A binder at this site on L-rhamnose mutarotase from Eubacteriales has to cover nonpolar side chains that lie among many charged ones, mostly acidic, across helices, strands and loops. Burying the former is generally favorable, whereas burying a charge without a partner is costly. The binder is a nanobody (VHH), numbered sequentially along its chain rather than by an antibody scheme. All structures and changes in binding described here are predictions, not measurements.

Target: MIRIGRTARLKPDGLEGYQRLHTAVWPQIKEVLKKAGIRNYSIFCADGLLFSYYEVEERNLGQIEKMWAENQICAEWEAEADRFREPWNPQTSQDIWKDMEPVFYLE

Starting nanobody: QVQLQESGGGLVQAGGSLRLSCAASGNTVSSYNMGWYRQAPGKEREFVAGIIINRQVAADSVKGRFTISRDNAKNTVYLQMNSLKPEDTAVYYCAAFKQFGPGVYWGQGTQVTVSS

This is the structural model for those sequences.
Amino acid sequence: MIRIGRTARLKPDGLEGYQRLHTAVWPQIKEVLKKAGIRNYSIFCADGLLFSYYEVEERNLGQIEKMWAENQICAEWEAEADRFREPWNPQTSQDIWKDMEPVFYLE
Amino acid sequence: QVQLQESGGGLVQAGGSLRLSCAASGNTVSSYNMGWYRQAPGKEREFVAGIIINRQVAADSVKGRFTISRDNAKNTVYLQMNSLKPEDTAVYYCAAFKQFGPGVYWGQGTQVTVSS
Repeated sequence: MIRIGRTARLKPDGLEGYQRLHTAVWPQIKEVLKKAGIRNYSIFCADGLLFSYYEVEERNLGQIEKMWAENQICAEWEAEADRFREPWNPQTSQDIWKDMEPVFYLE
Repeated sequence: QVQLQESGGGLVQAGGSLRLSCAASGNTVSSYNMGWYRQAPGKEREFVAGIIINRQVAADSVKGRFTISRDNAKNTVYLQMNSLKPEDTAVYYCAAFKQFGPGVYWGQGTQVTVSS
């Protein structure tokens, strides 16, 4: 089981729309996350930044990434969320999430 | 955008070794999660090994036998396959993708055949 942290930028005034979108997460998205074995999926916000956290078995990473990338419903969900998020470096990339380096862990 | 070209496949006897290469162009391999997948006739394409979120990962069926590595200077990813079994016979595909991003860039595939 590995722990993954990621961070993203909200657009100005994007928080309410982003929160509203997550009050009724599509059942198909929840099913994909459950089938992928993603646990403790949490998203936090402070100062216009999103922080996501989840846990997953390392051996499942390849299947999860393929499953998500090839699923049309997941693409539609990401498009809806992108209405409220913006890329970190829009001049060079359309990447929304930036991987966070783990610094400390205490079980 | 990235283009991927696999090489190194072929016929090998059980217990033997092969090294597959995936040369990338149009972008750097370090900008992507990189993976090897395989597809045997009549089966779905399955994950084999990858460098995902800067972690070297392998499917349980190949763990300890297959090793993925990356050479940034050559913009190439390798799959070292040791102790090959007939069950490893498949077309092997290189893939590049972003974590929870849309789409996967695939290579054309390279055939690996392991005889008894």

Each mutant is made from, and compared with, the best design so far, called the template. Replacements are always in the nanobody, and residues of the mutarotase are marked as the target's.

The first mutant is I53V+F97W+F100Y. In CDR2, I53 rests on target I4. In CDR3, F97 lies against target E65, while F100 sits among target R6, I38, Y54, I64 and W68 and hydrogen-bonds through its backbone to target E65. The predicted affinity comes out far behind that of the template. No reliable complex is obtained, so there are no new contacts to inspect and no single replacement can be blamed.

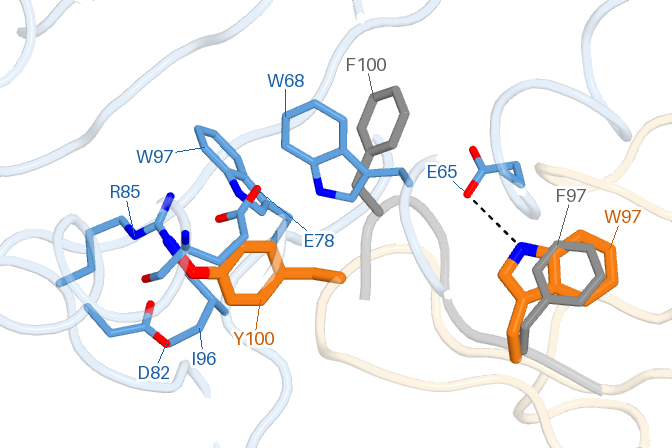
F100Y and F97W near target E65, W68 and W97, with old side chains in gray, new ones in orange and target residues in blue. In every panel, a dashed line is a polar contact in that particular model; only those that persist from model to model count as bonds in the text.

V57I+F100D+G101L alters the same CDR3 phenylalanine at 100, its neighbor G101, which grazes target W68 and A69, and CDR2 V57, which contacts target E58. Once these are introduced, the nanobody is predicted to be neither a tighter nor a weaker binder, and the template stays. The pose shifts: D100 leaves the nonpolar cluster and hydrogen-bonds to the backbone of target I96 and W97, close to the like charge of target D95. I57 adds target L61, and L101 only brushes target A69. New contacts may offset those lost.

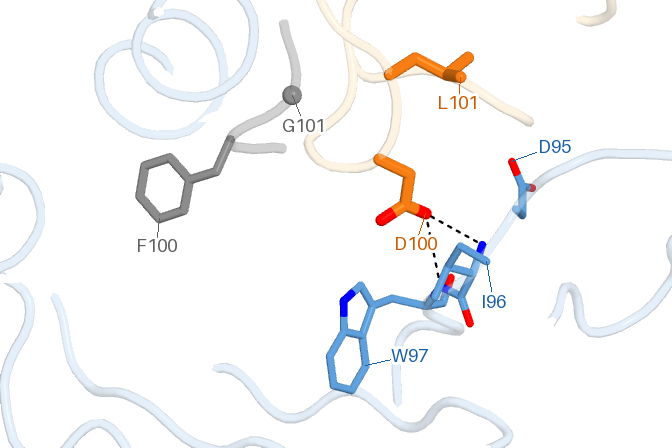
F100D and G101L near target D95, I96 and W97, with the old binder laid onto the new pose.

In N33L+A58V+F97I, CDR1 N33 and CDR2 A58 start with only glancing contacts, to target E65 and R59 respectively, and F97 lies against target E65. Against the template, this mutant likely loses on binding by a wide margin. Its placement on the target is uncertain, leaving the cause unresolved.

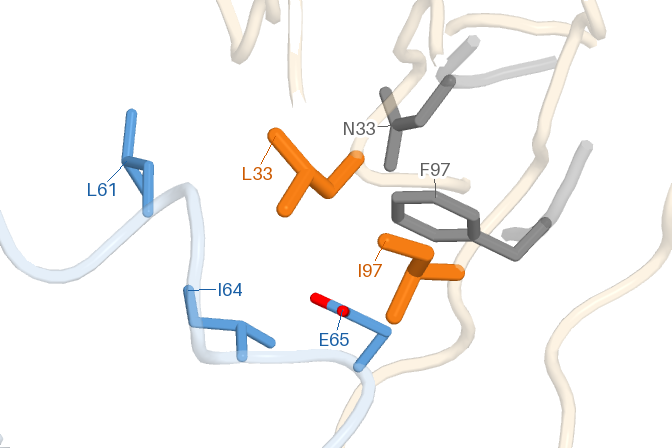
F97I and N33L near target L61, I64 and E65.

F97R+P102A replaces the ring beside target E65 and a CDR3 proline that skims target A69. Predicted affinity is greatly reduced, and again no dependable pose emerges. Arginine could in principle pair with the glutamate, but losing both an aromatic surface and a rigid proline may unsettle the loop.

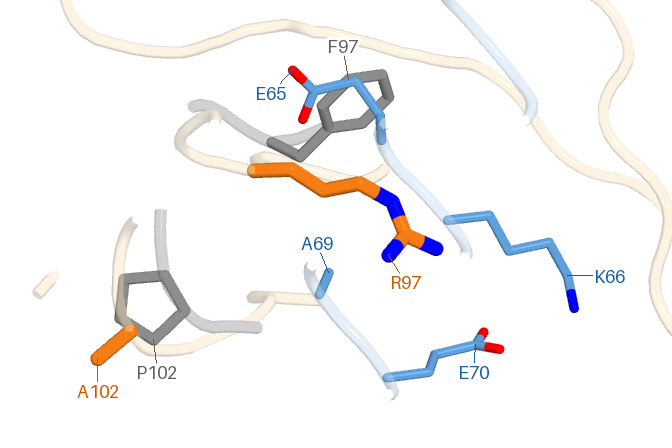
F97R and P102A near target E65, K66, A69 and E70.

V104I lengthens a CDR3 side chain that scarcely reaches target A69 and E70. The variant is expected to gain affinity and becomes the template. I104 now nestles against target K66 and A69, and new backbone hydrogen bonds link F47 to target Q63 and Q99 to target R6. The extra carbon probably fills a small gap against the helix.

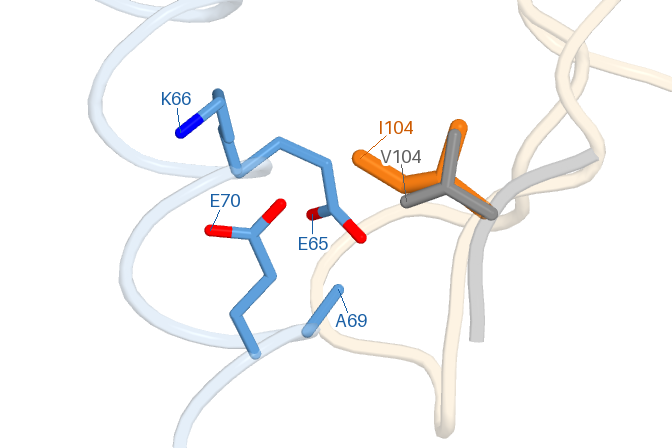
V104I near target E65, K66, A69 and E70.

I52H changes a CDR2 residue that leans on target L61. Its computed affinity comes out behind that of the template. H52 retains that contact and hydrogen-bonds to target E65, as N33 now does, but the backbone of F100 loses its own bond to this glutamate. The new polar partners may simply compete with the CDR3 backbone.

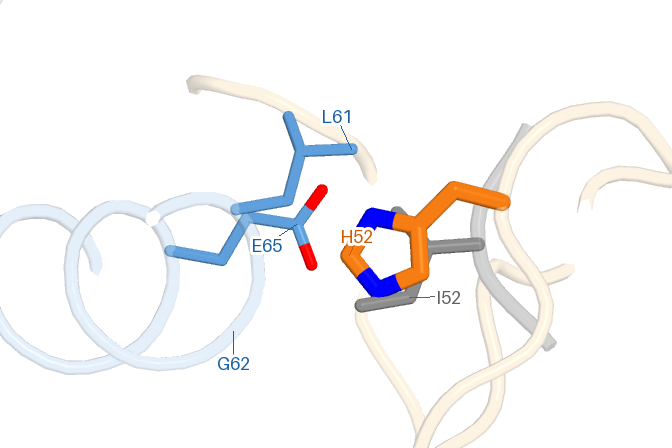
I52H near target L61, G62 and E65.

V57I+A58I enlarges adjacent CDR2 residues, the first touching target E58 and the second just reaching target R59. The modelled nanobody becomes neither tighter nor weaker, and neither replacement is kept. I57 again adds target L61, but I58 finds no lasting partner. The salt bridge from D60 to target R59 and the bond from F47 to target Q63 disappear, perhaps cancelling any gain.

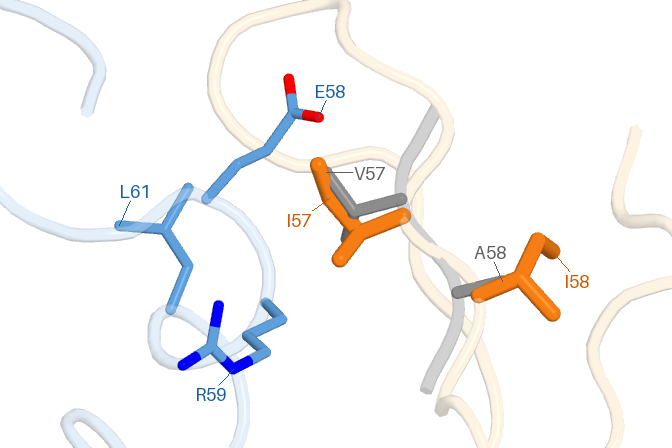
V57I and A58I near target E58, R59 and L61.

G103E puts an acid in place of a CDR3 glycine that, in this template, only grazes target A69. It likely ties on binding and is not adopted. The glutamate makes the same faint contact, suggesting that its side chain faces solvent.

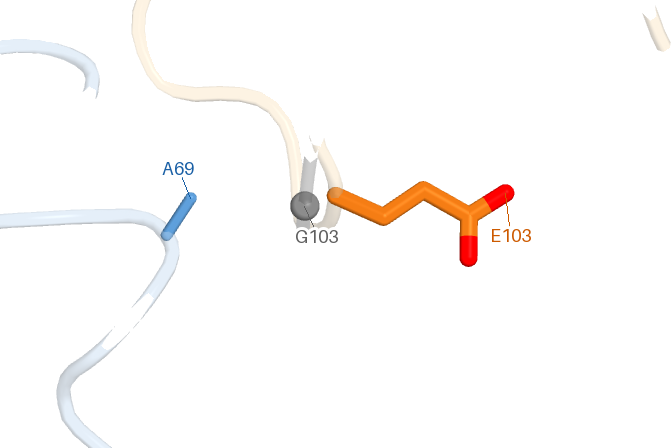
G103E near target A69.

K98L replaces the CDR3 lysine that lies along target D95 and forms a salt bridge with it. Predicted affinity is reduced. L98 settles against target Q94 instead, and the backbone bond from Q99 to target R6 is lost. A nonpolar contact apparently cannot stand in for the charge pair, which may also steady the loop.

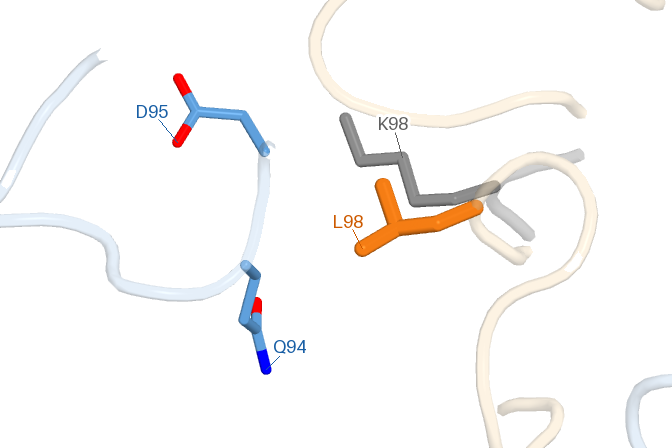
K98L near target Q94 and D95.

I104Y places an aromatic ring where isoleucine meets target K66 and A69. The variant is expected to lose a great deal of affinity. Y104 touches target A69 but no longer K66. Taken with the valine result, this suggests a space that fits isoleucine and accommodates a broad ring poorly.

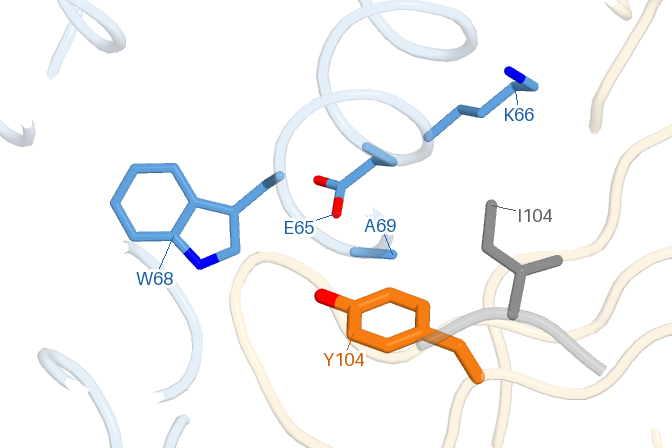
I104Y near target E65, K66, W68 and A69.

G103T gives the glycine near target A69 a small, branched side chain. The predicted affinity comes out even with that of the template, which is retained. T103 hardly engages the alanine, and the bond from F47 to target Q63 lapses without evident cost. As with glutamate, the side chain seems to contribute little.

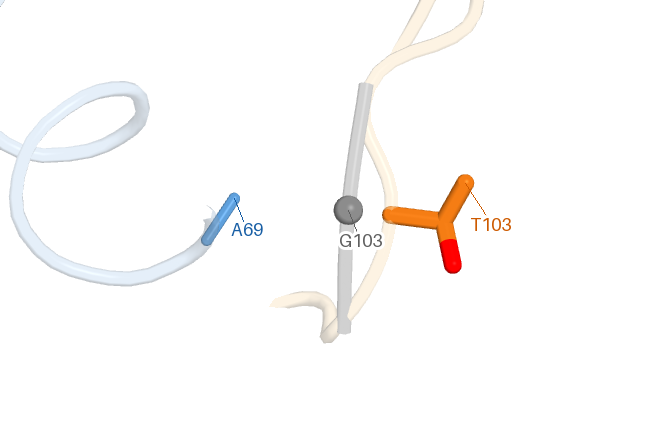
G103T near target A69.

F100L+G101R changes the phenylalanine lodged among target I38, Y54, I64 and W68, and the glycine that skirts target E65, W68 and A69. With both introduced, the nanobody is predicted to be a tighter binder, and it becomes the template. L100 keeps the cluster except for target I64, and its backbone now bonds to target W68 as well as E65. R101 forms salt bridges with target E78 and D82 and rests on target I96, although the positive target R85 is close. P102 also gains target A75 and E78. Pairing with the acids plausibly helps, but the two replacements are not tested separately.

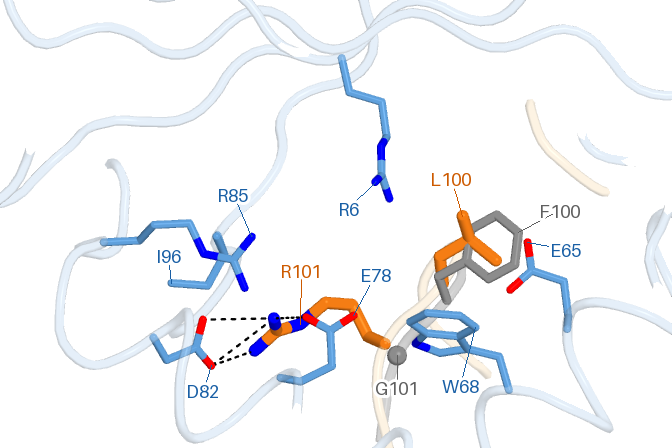
F100L and G101R near target E65, W68, E78, D82, R85 and I96.

Q99E+R101S+P102F alters three CDR3 positions. Q99 hydrogen-bonds to target R6 and Y54 and touches target E65, R101 pairs with target E78 and D82, and P102 lies on target A75 and E78. Against the template, the mutant likely loses heavily on binding. No trustworthy pose is found. Removing a cation and adding an anion on this acidic surface is a plausible cause, though the lost proline may matter too.

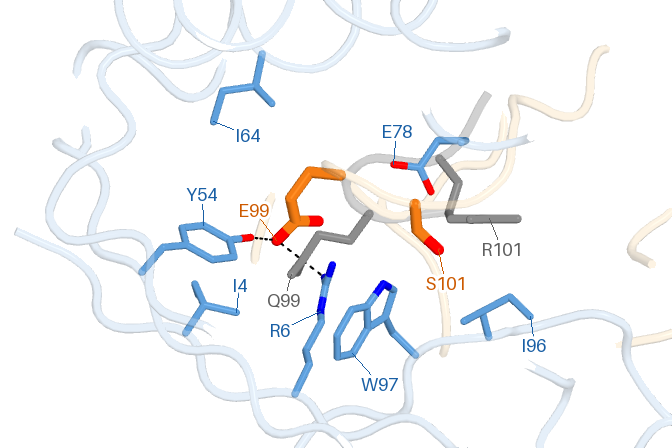
Q99E and R101S near target R6, Y54, E78 and I96.

In R55Y+F97W, CDR2 R55 starts against target I2 and in a salt bridge with target E58, while F97 contacts target E65. Computed affinity is reduced. Y55 keeps the isoleucine contact without the salt bridge. W97 adds a hydrogen bond to target E65, but Q99 loses contact with that residue and framework W106 parts from target K66 and E70. Either the missing charge pair or displacement by the larger ring could be responsible.

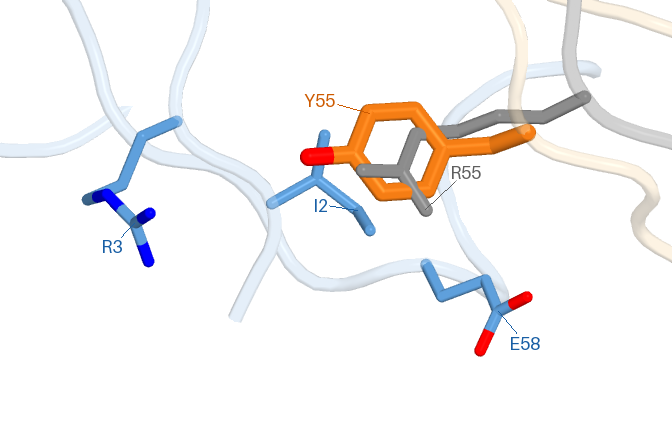
R55Y near target I2, R3 and E58.

N54V+R55Y+Q99L changes CDR2 N54, which has no persistent partner, R55 with its contacts to target I2 and E58, and Q99, which engages target R6, Y54 and E65. The variant is expected to gain affinity and becomes the template. V54 reaches target E101 and P102, and Y55 again lies on target I2. L99 gives up the bond to target Y54 but contacts target I4, E65 and D99 and keeps its backbone bond to target R6. N33 also gains a hydrogen bond to target D99. Added nonpolar burial is the probable benefit, though its source is not isolated. Because R55Y is compatible with a gain here, suspicion in the preceding mutant shifts toward F97W.

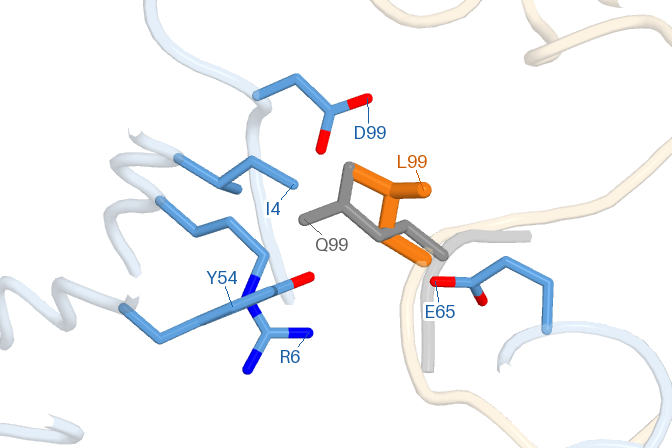
Q99L near target I4, R6, Y54, E65 and D99.

N33Y enlarges the CDR1 asparagine that now hydrogen-bonds to target D99. The predicted affinity comes out far behind that of the template. Y33 keeps the bond and lies against the aspartate, and Y55 gains a bond to the backbone of target R3. However, I53 parts from target I4, D60 from target R59 and L99 from target D99. The ring probably wedges neighboring contacts apart.

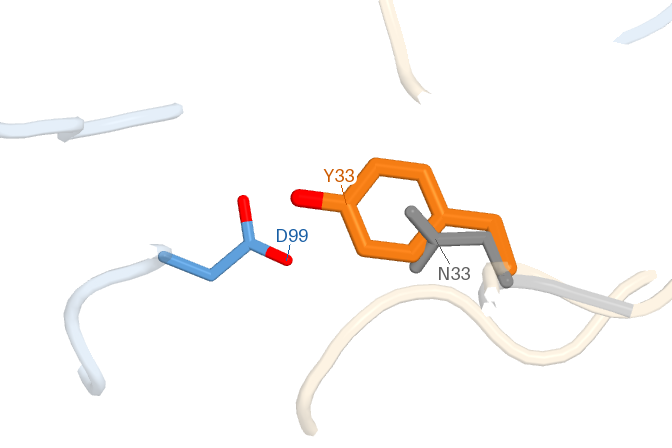
N33Y near target D99.

F97Y+L100G adds a hydroxyl to the ring beside target E65 and removes the side chain held by target I38, Y54 and W68. The modelled nanobody becomes a much weaker binder. Y97 still contacts target E65, but G100 only brushes target E78 and W97, without leucine's backbone bonds. L99 loses target I4 and its bond to target R6, and N33 its bond to target D99. Vacating the cluster is the likelier cause, as glycine offers neither burial nor the alternative side-chain bonding available to aspartate, but F97Y may contribute.

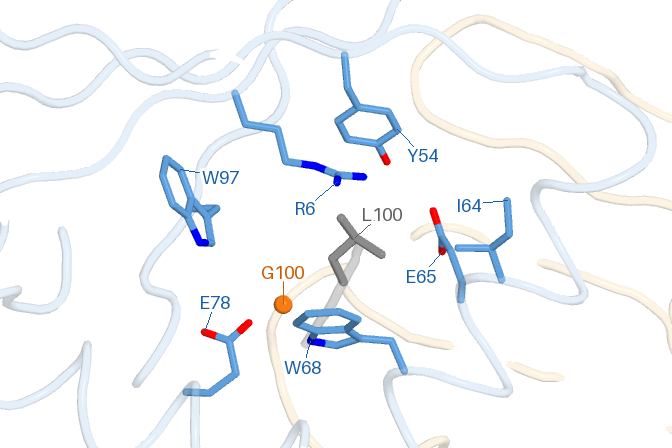
L100G near target Y54, E65, W68, E78 and W97.

The best design overall carries N54V+R55Y+Q99L+F100L+G101R+V104I. It has a confidently modelled interface and is predicted to bind far better than the starting nanobody.

Final nanobody: QVQLQESGGGLVQAGGSLRLSCAASGNTVSSYNMGWYRQAPGKEREFVAGIIIVYQVAADSVKGRFTISRDNAKNTVYLQMNSLKPEDTAVYYCAAFKLLRPGIYWGQGTQVTVSS

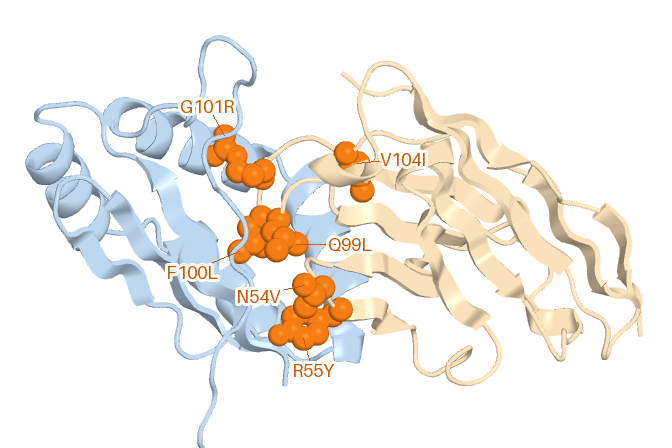
The whole final complex, with the target in pale blue, the binder in pale orange and side chains that differ from the start as orange spheres.

The predictions favor an interface carried by CDR3, with cations facing target acids and moderately sized nonpolar residues between them. K98 pairs with target D95, and R101 with target E78 and D82. L99 covers target I4, and L100 occupies the cluster of target I38, Y54 and W68, both also anchored by backbone hydrogen bonds. Isoleucine suits position 104, beside target A69, better than valine or tyrosine. Phenylalanine is the safest choice at 97, since every mutant altering it fares worse, although none alters it alone.

Around this core, the models favor nonpolar or aromatic residues at 52 to 55, against target L61, I4, P102 and I2, and a compact asparagine at 33 for target D99. Framework Y37, R45, F47 and W106 support the complex along the target helix from G62 to K66. Positions 57, 58 and 103 appear tolerant but offer little. The predictions argue against tyrosine at 33 or 104, histidine at 52, loss of the charge at 98 and probably glycine at 100, and against any added hydrogen bond that displaces existing contacts.